The target is a bacterial DNA-binding response regulator.

Target sequence: MNRIPLKISSDPIVFIVDDDAALRDALSSLLRSVGLRVETFPSVAAFVEFQRPEAPSCLVLDVRLQGTSGLDFQNELARSNANLPIVFMTGHGDIAMTVRAMKAGAVDFLAKPFREEDLLDAVNTALEKDKSGRQAHKNFNEIRSRFETLTPREKEIMALAASGLMNKQIAGEIGLSEITVKIHRGHAMKKMCARSFAELVRMAEALELRS

Starting minibinder sequence: GAAELLRRIRDLRLRIVELAEELLPGLDETFRERDRAKAEYFEQAEREIAAAPDGPEAQQAVAERFLSGYEEQNRQLRKEVDLDAFAEARRRSN

All structures and binding outcomes here are computer predictions, not measurements.

Problem: What does D28P+F42L, in the binder's second helix, do to the starting design?

Solution: The modelled interface deteriorates sharply. Binder Phe42 originally rests against target Val99, Met102 and Lys103, while binder Asp28 only grazes Ser132 and Gly133. Leucine offers less surface than phenylalanine and proline can disrupt a helix, so either swap could be responsible. The variant cannot be placed reliably, and the starting design remains the current lead.

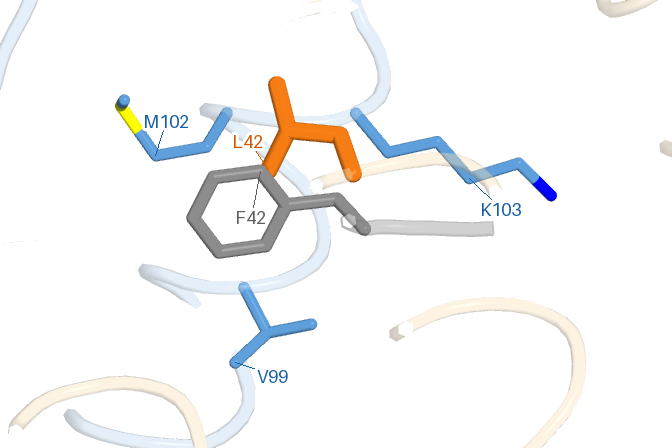
F42L beside target Val99, Met102 and Lys103, with the variant overlaid on the earlier pose; close-ups show old side chains gray, new ones orange and target residues blue. Throughout, dashed lines are the polar contacts of just the one model drawn; the text counts only contacts that most of the models share.

Problem: How does F31Y, also in helix 2, compare?

Solution: It is a poorer predicted binder and is dropped. Binder Phe31 lies against target Thr125, Glu128 and Lys129. Tyrosine's hydroxyl may be awkward to fit there, but the new pose is too uncertain to tell.

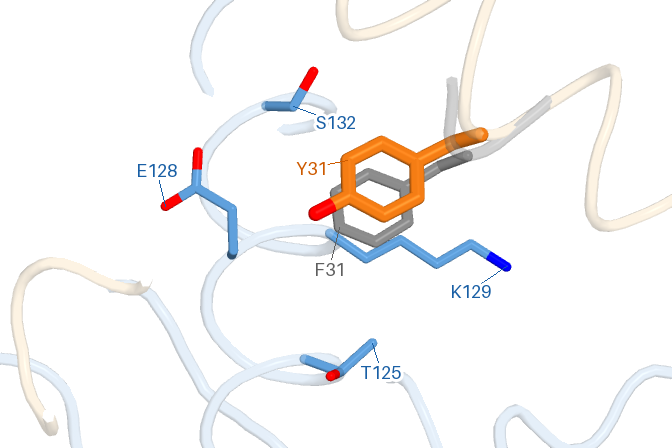
F31Y with target Thr125, Glu128, Lys129 and Ser132.

Problem: What follows from R13L+N74F, in helices 1 and 3?

Solution: The modelled interface deteriorates, so neither swap is kept. Binder Arg13 forms a salt bridge with target Glu208, and binder Asn74 a hydrogen bond with Asp108. Hydrophobic side chains can make neither, a plausible cost, although no dependable pose emerges to confirm it.

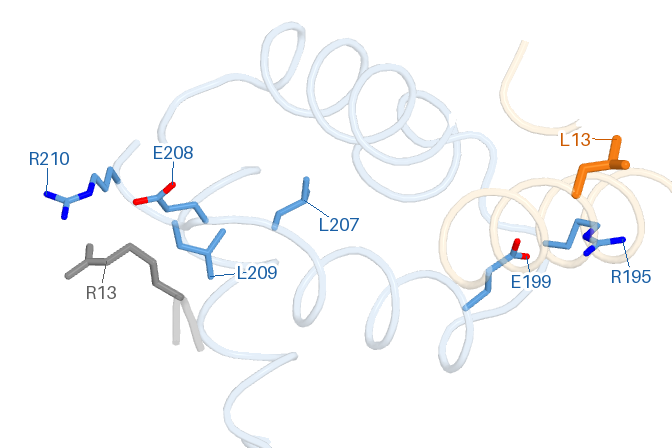
R13L overlaid on the earlier pose, with target residues including Leu207, Glu208 and Leu209.

Problem: How does the design respond to F31K?

Solution: This is a far poorer predicted binder, with no trustworthy placement, and it is discarded. A flexible, charged chain probably cannot replace the ring's broad contact with the target helix, and it could repel target Lys129.

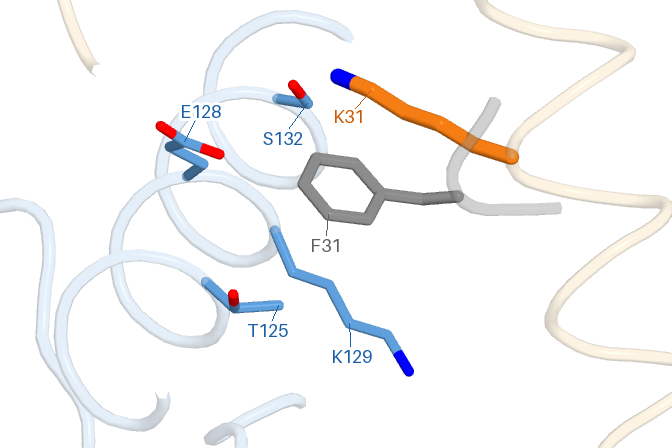
F31K with target Thr125, Glu128, Lys129 and Ser132.

Problem: What happens with T30V, one position earlier in helix 2?

Solution: The modelled interface improves greatly, and this becomes the current lead. Neither threonine nor valine keeps a contact with the target, so the effect appears indirect: the binder shifts. Its Arg13 now pairs with target Asp121, Leu27 meets Ser132, and Lys38 gains a hydrogen bond to the Val107 backbone.

Two like-charge encounters disappear, binder Lys38 with target Lys129 and binder Glu71 with target Asp118, though binder Ile49 also leaves Val99. Why replacing a hydroxyl with a methyl group prompts this shift is unclear.

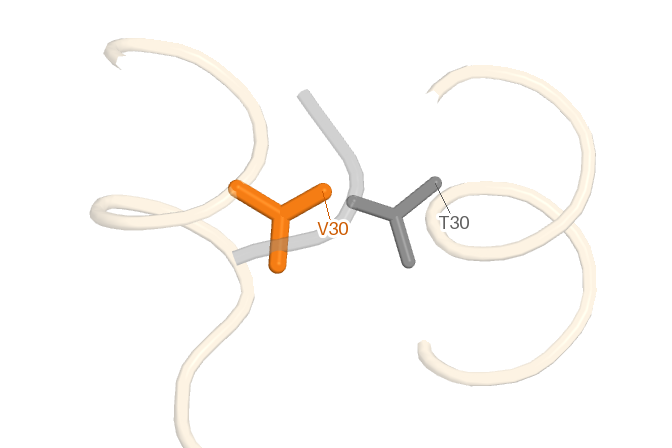
T30V, with no target residue near enough to draw.

Problem: Does E21R+L24G, in helix 1 and the following loop, make a difference?

Solution: Predicted binding is essentially unchanged, and the current lead stays. Neither position engages the target before or after. Elsewhere, binder Phe31 loses target Thr125 and binder Arg78 approaches the like-charged Arg115, with little net effect.

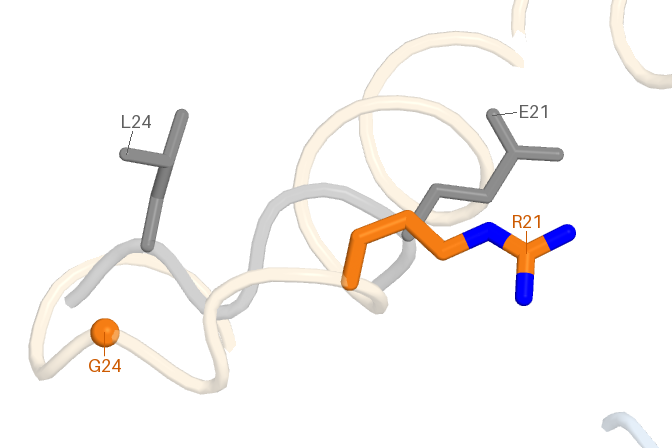
E21R+L24G, with the old binder overlaid on the new pose and no target residue in drawing range.

Problem: How does K38L+A63W, in helices 2 and 3, fare?

Solution: The pair makes a much poorer predicted binder and is rejected. Binder Lys38 donates hydrogen bonds to the backbone of target Ala106 and Val107, which leucine cannot do. Binder Ala63 just brushes Ile95 and Val99, where tryptophan may be too bulky. With no reliable pose, both explanations remain tentative.

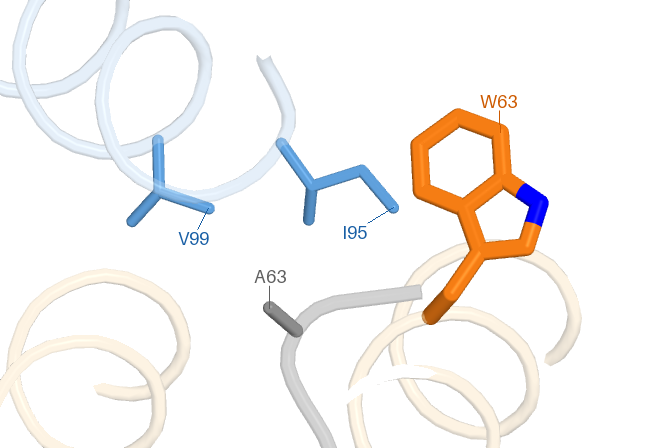
A63W overlaid on the earlier pose, beside target Ile95 and Val99.

Problem: What is the effect of E71Q in helix 3?

Solution: The modelled interface improves, and Gln71 joins Val30 in the current lead. Both the old and new side chains lie against target Phe109. Glutamine keeps the shape without the charge, which plausibly suits an aromatic neighbour on a surface with acidic residues nearby.

Binder Ala63 settles against target Ile95, and Tyr70 gains a hydrogen bond to the Val107 backbone. Binder Arg78 moves against Glu117, giving up its Asp121 salt bridge, and Phe31 loses Thr125.

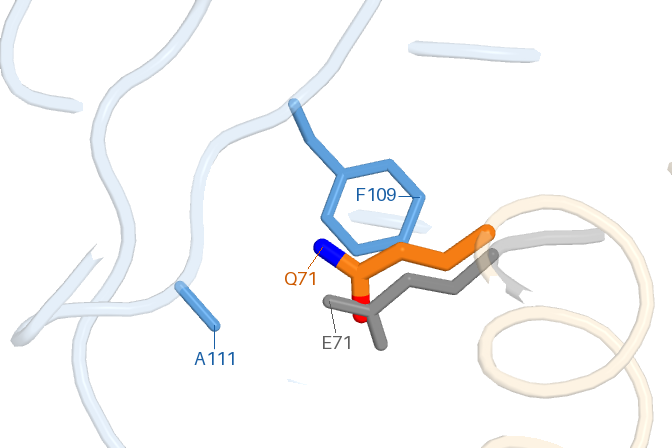
E71Q with target Phe109 and Ala111.

Problem: Where does Q60R+F86Y, in helices 3 and 4, leave the design?

Solution: It becomes a poorer predicted binder, so the step is undone. Binder Gln60 only skims target Ile95, whereas arginine hydrogen-bonds to both the side chain and backbone of His92. However, Tyr86 loses the contact that Phe86 makes with target Asn124. That loss may outweigh the new bonds, though the swaps are not tested separately.

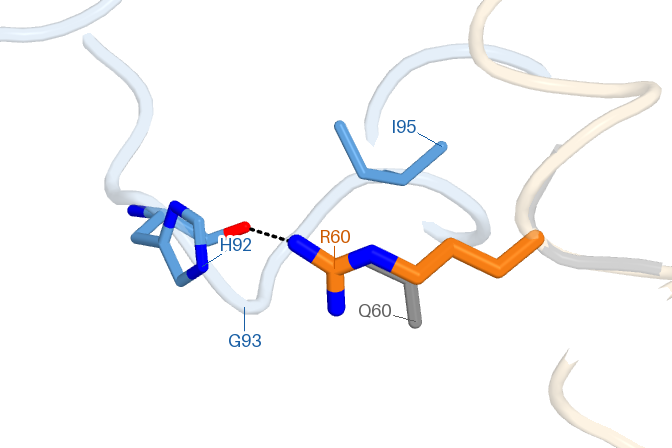
Q60R with target His92, Gly93 and Ile95.

Problem: What does the charge reversal E18R in helix 1 do?

Solution: The modelled interface is about as good as before, and the swap is not adopted. Neither side chain holds a contact with the target. The pose shifts and binder Arg78 regains its salt bridge with target Asp121, without a clear benefit.

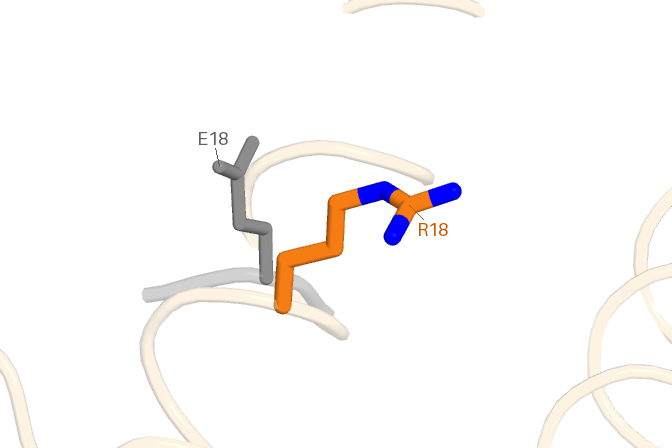
E18R, with no target residue close enough to show.

Problem: How does F31Y behave when made on the current lead?

Solution: Again the modelled interface deteriorates, and Phe31 stays. Tyrosine keeps the ring's contacts with target Glu128 and Lys129, hydrogen-bonds to their backbones and reaches Ser132. Binder Gln71 also gains a bond to the Phe109 backbone.

Meanwhile, binder Ala20 and Leu27 lose target Glu128, and binder Asp28 loses Ser132. The hydroxyl seems to be accommodated at the expense of its neighbours' packing.

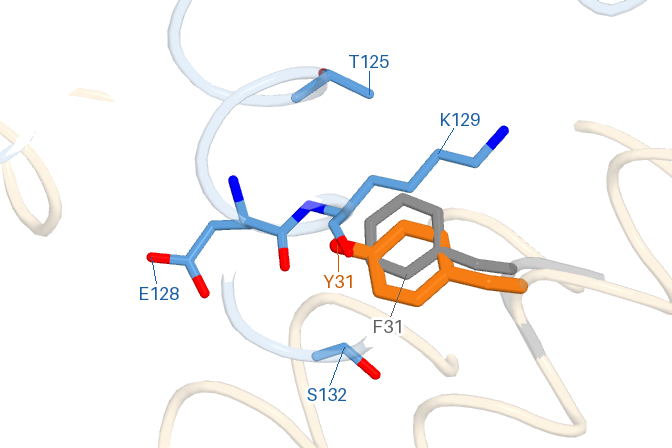
F31Y on the current lead, with target Thr125, Glu128, Lys129 and Ser132.

Problem: What comes of L67R+R75W, both in helix 3?

Solution: A far poorer predicted binder results, and it is set aside. Binder Leu67 nestles among target Ile95, Thr98, Val99 and Phe109. In a different pose, arginine retains only Phe109 of these, bonding to its backbone and pairing with Asp108. Trp75 forfeits binder Arg75's salt bridge to target Asp118. The new polar contacts apparently cannot repay the lost hydrophobic packing and charge pair.

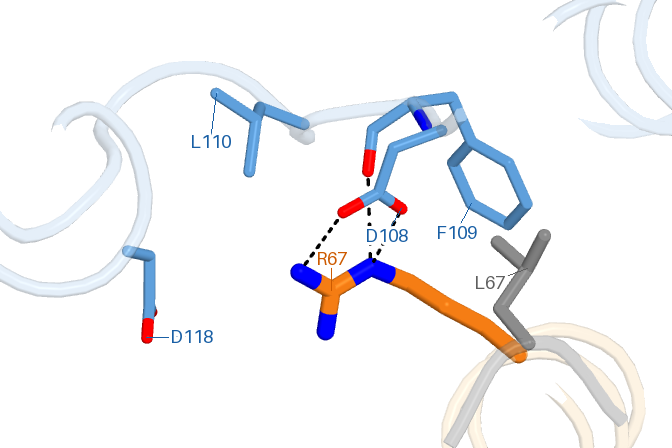
L67R with target Asp108, Phe109, Leu110 and Asp118, the old binder overlaid on the new pose.

Problem: How does F31I+N74Q compare with the current lead?

Solution: The modelled interface deteriorates severely, and the pair is dropped. Ile31 loses the ring's contacts with target Glu128 and Lys129, and Gln74 loses asparagine's faint touch on Asp108. As the binder shifts, its Gln71 bonds to Asp108 and the Phe109 backbone, but Arg13 leaves Asp121, and Ala20 and Leu27 leave Glu128. Isoleucine may lack the necessary reach, though N74Q could contribute.

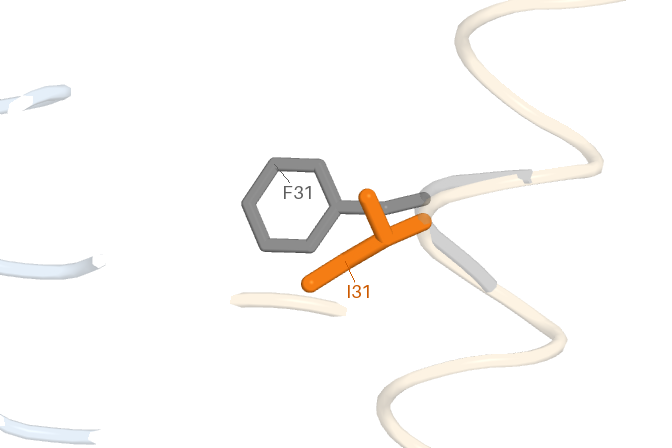
F31I, with the old binder overlaid on the new pose and no target residue near enough to draw.

Problem: What does F31W+E46R, both in helix 2, bring?

Solution: This variant is a much poorer predicted binder, and neither swap survives. Tryptophan may crowd the site that phenylalanine fills. Binder Glu46 forms a salt bridge with target Lys103, which arginine would be expected to repel. The binder's position is too doubtful to check either idea.

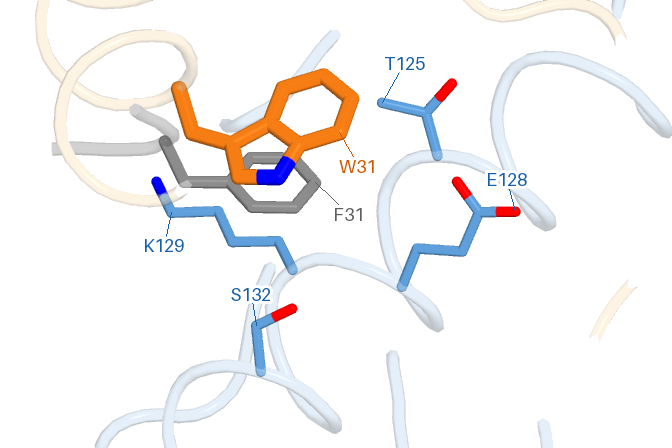
F31W with target Thr125, Glu128, Lys129 and Ser132.

Problem: How do the conservative swaps K38R+L67I turn out?

Solution: The modelled interface deteriorates greatly, so the current lead stands. Binder Arg38 keeps the hydrogen bond to the target's Ala106 backbone and rests against Met102 and Val107, but loses the bond to Val107. So does binder Tyr70, while Arg78 regains its Asp121 salt bridge. Ile67 touches the same four residues as leucine. The lost backbone bonds may explain the decline, but isoleucine's branching could also matter.

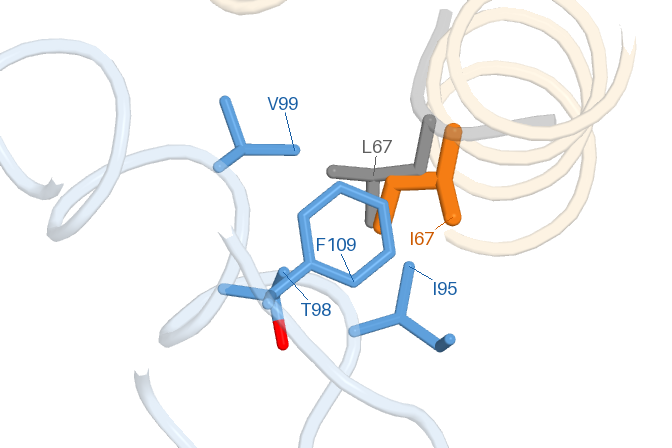
L67I with target Ile95, Thr98, Val99 and Phe109.

Problem: What about E21R+D82G, in helix 1 and the loop before helix 4?

Solution: The result is a better predicted binder, and both swaps enter the current lead. Neither position makes a lasting target contact, before or after. However, binder Ala85 now rests against target Leu120 and Asp121, and Arg78 recovers its salt bridge with Asp121. Glycine may let the loop bring helix 4 closer. E21R belongs to an earlier neutral pair, but no step isolates either swap.

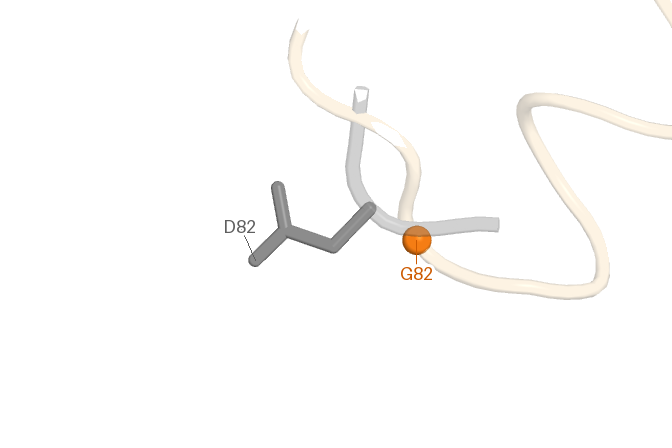
D82G, with no target residue within drawing distance.

Problem: What is the outcome of F42D+Y70F, in helices 2 and 3?

Solution: Predicted binding is far poorer, and the pair is rejected. Binder Asp42 only brushes target Lys103, abandoning Val99 and Met102. Phe70 lies against all three, but lacks the hydroxyl that bonds to the Val107 backbone.

The shifted binder gains some contacts, including Asn74 with target Asp108, but loses others, including Arg13 with Asp121. Placing a charge at a largely hydrophobic patch and removing a backbone bond are both plausible costs.

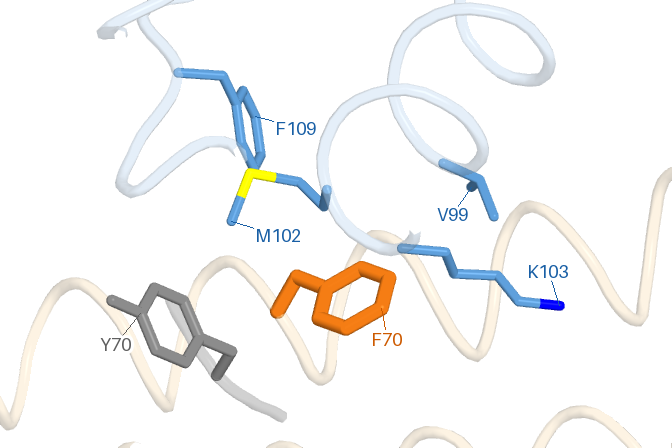
Y70F with target Val99, Met102, Lys103 and Phe109, the old binder overlaid on the new pose.

The best design overall carries E21R+T30V+E71Q+D82G. It is a far better predicted binder than the start, with a confidently modelled interface.

Final sequence: GAAELLRRIRDLRLRIVELARELLPGLDEVFRERDRAKAEYFEQAEREIAAAPDGPEAQQAVAERFLSGYQEQNRQLRKEVGLDAFAEARRRSN

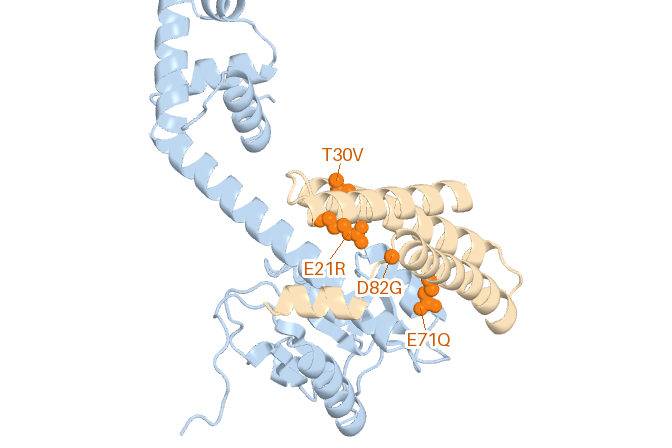
The final complex, with the target pale blue, the binder pale orange and the changed side chains as orange spheres.

The predictions favor a hydrophobic centre, with binder Leu67 among target Ile95, Thr98, Val99 and Phe109, and binder Phe42 against Val99, Met102 and Lys103. Beside it, binder Lys38 and Tyr70 donate hydrogen bonds to the target backbone at Ala106 and Val107, and neutral Gln71 is preferred to glutamate next to Phe109. Binder position 31 does best as phenylalanine against target Glu128 and Lys129.

Around these sites, the favored design matches charges. Binder Asp35 meets target Lys129, and Glu43 and Glu46 meet Lys103. Binder Arg13, Arg75 and Arg78 serve the acidic patch of target Glu117, Asp118 and Asp121, and Arg92 pairs with Glu128. Helix 4 extends the contact over target Val34, Leu120 and Asn124. Val30, and possibly Gly82, appear to help indirectly.

The predictions argue against replacing binder Phe31 and, less directly because those swaps come in pairs, against charges at positions 42 and 67, a positive residue facing target Lys103, and disturbing the backbone bonds to Val107. They also give no support to adding hydrogen bonds at the expense of existing packing.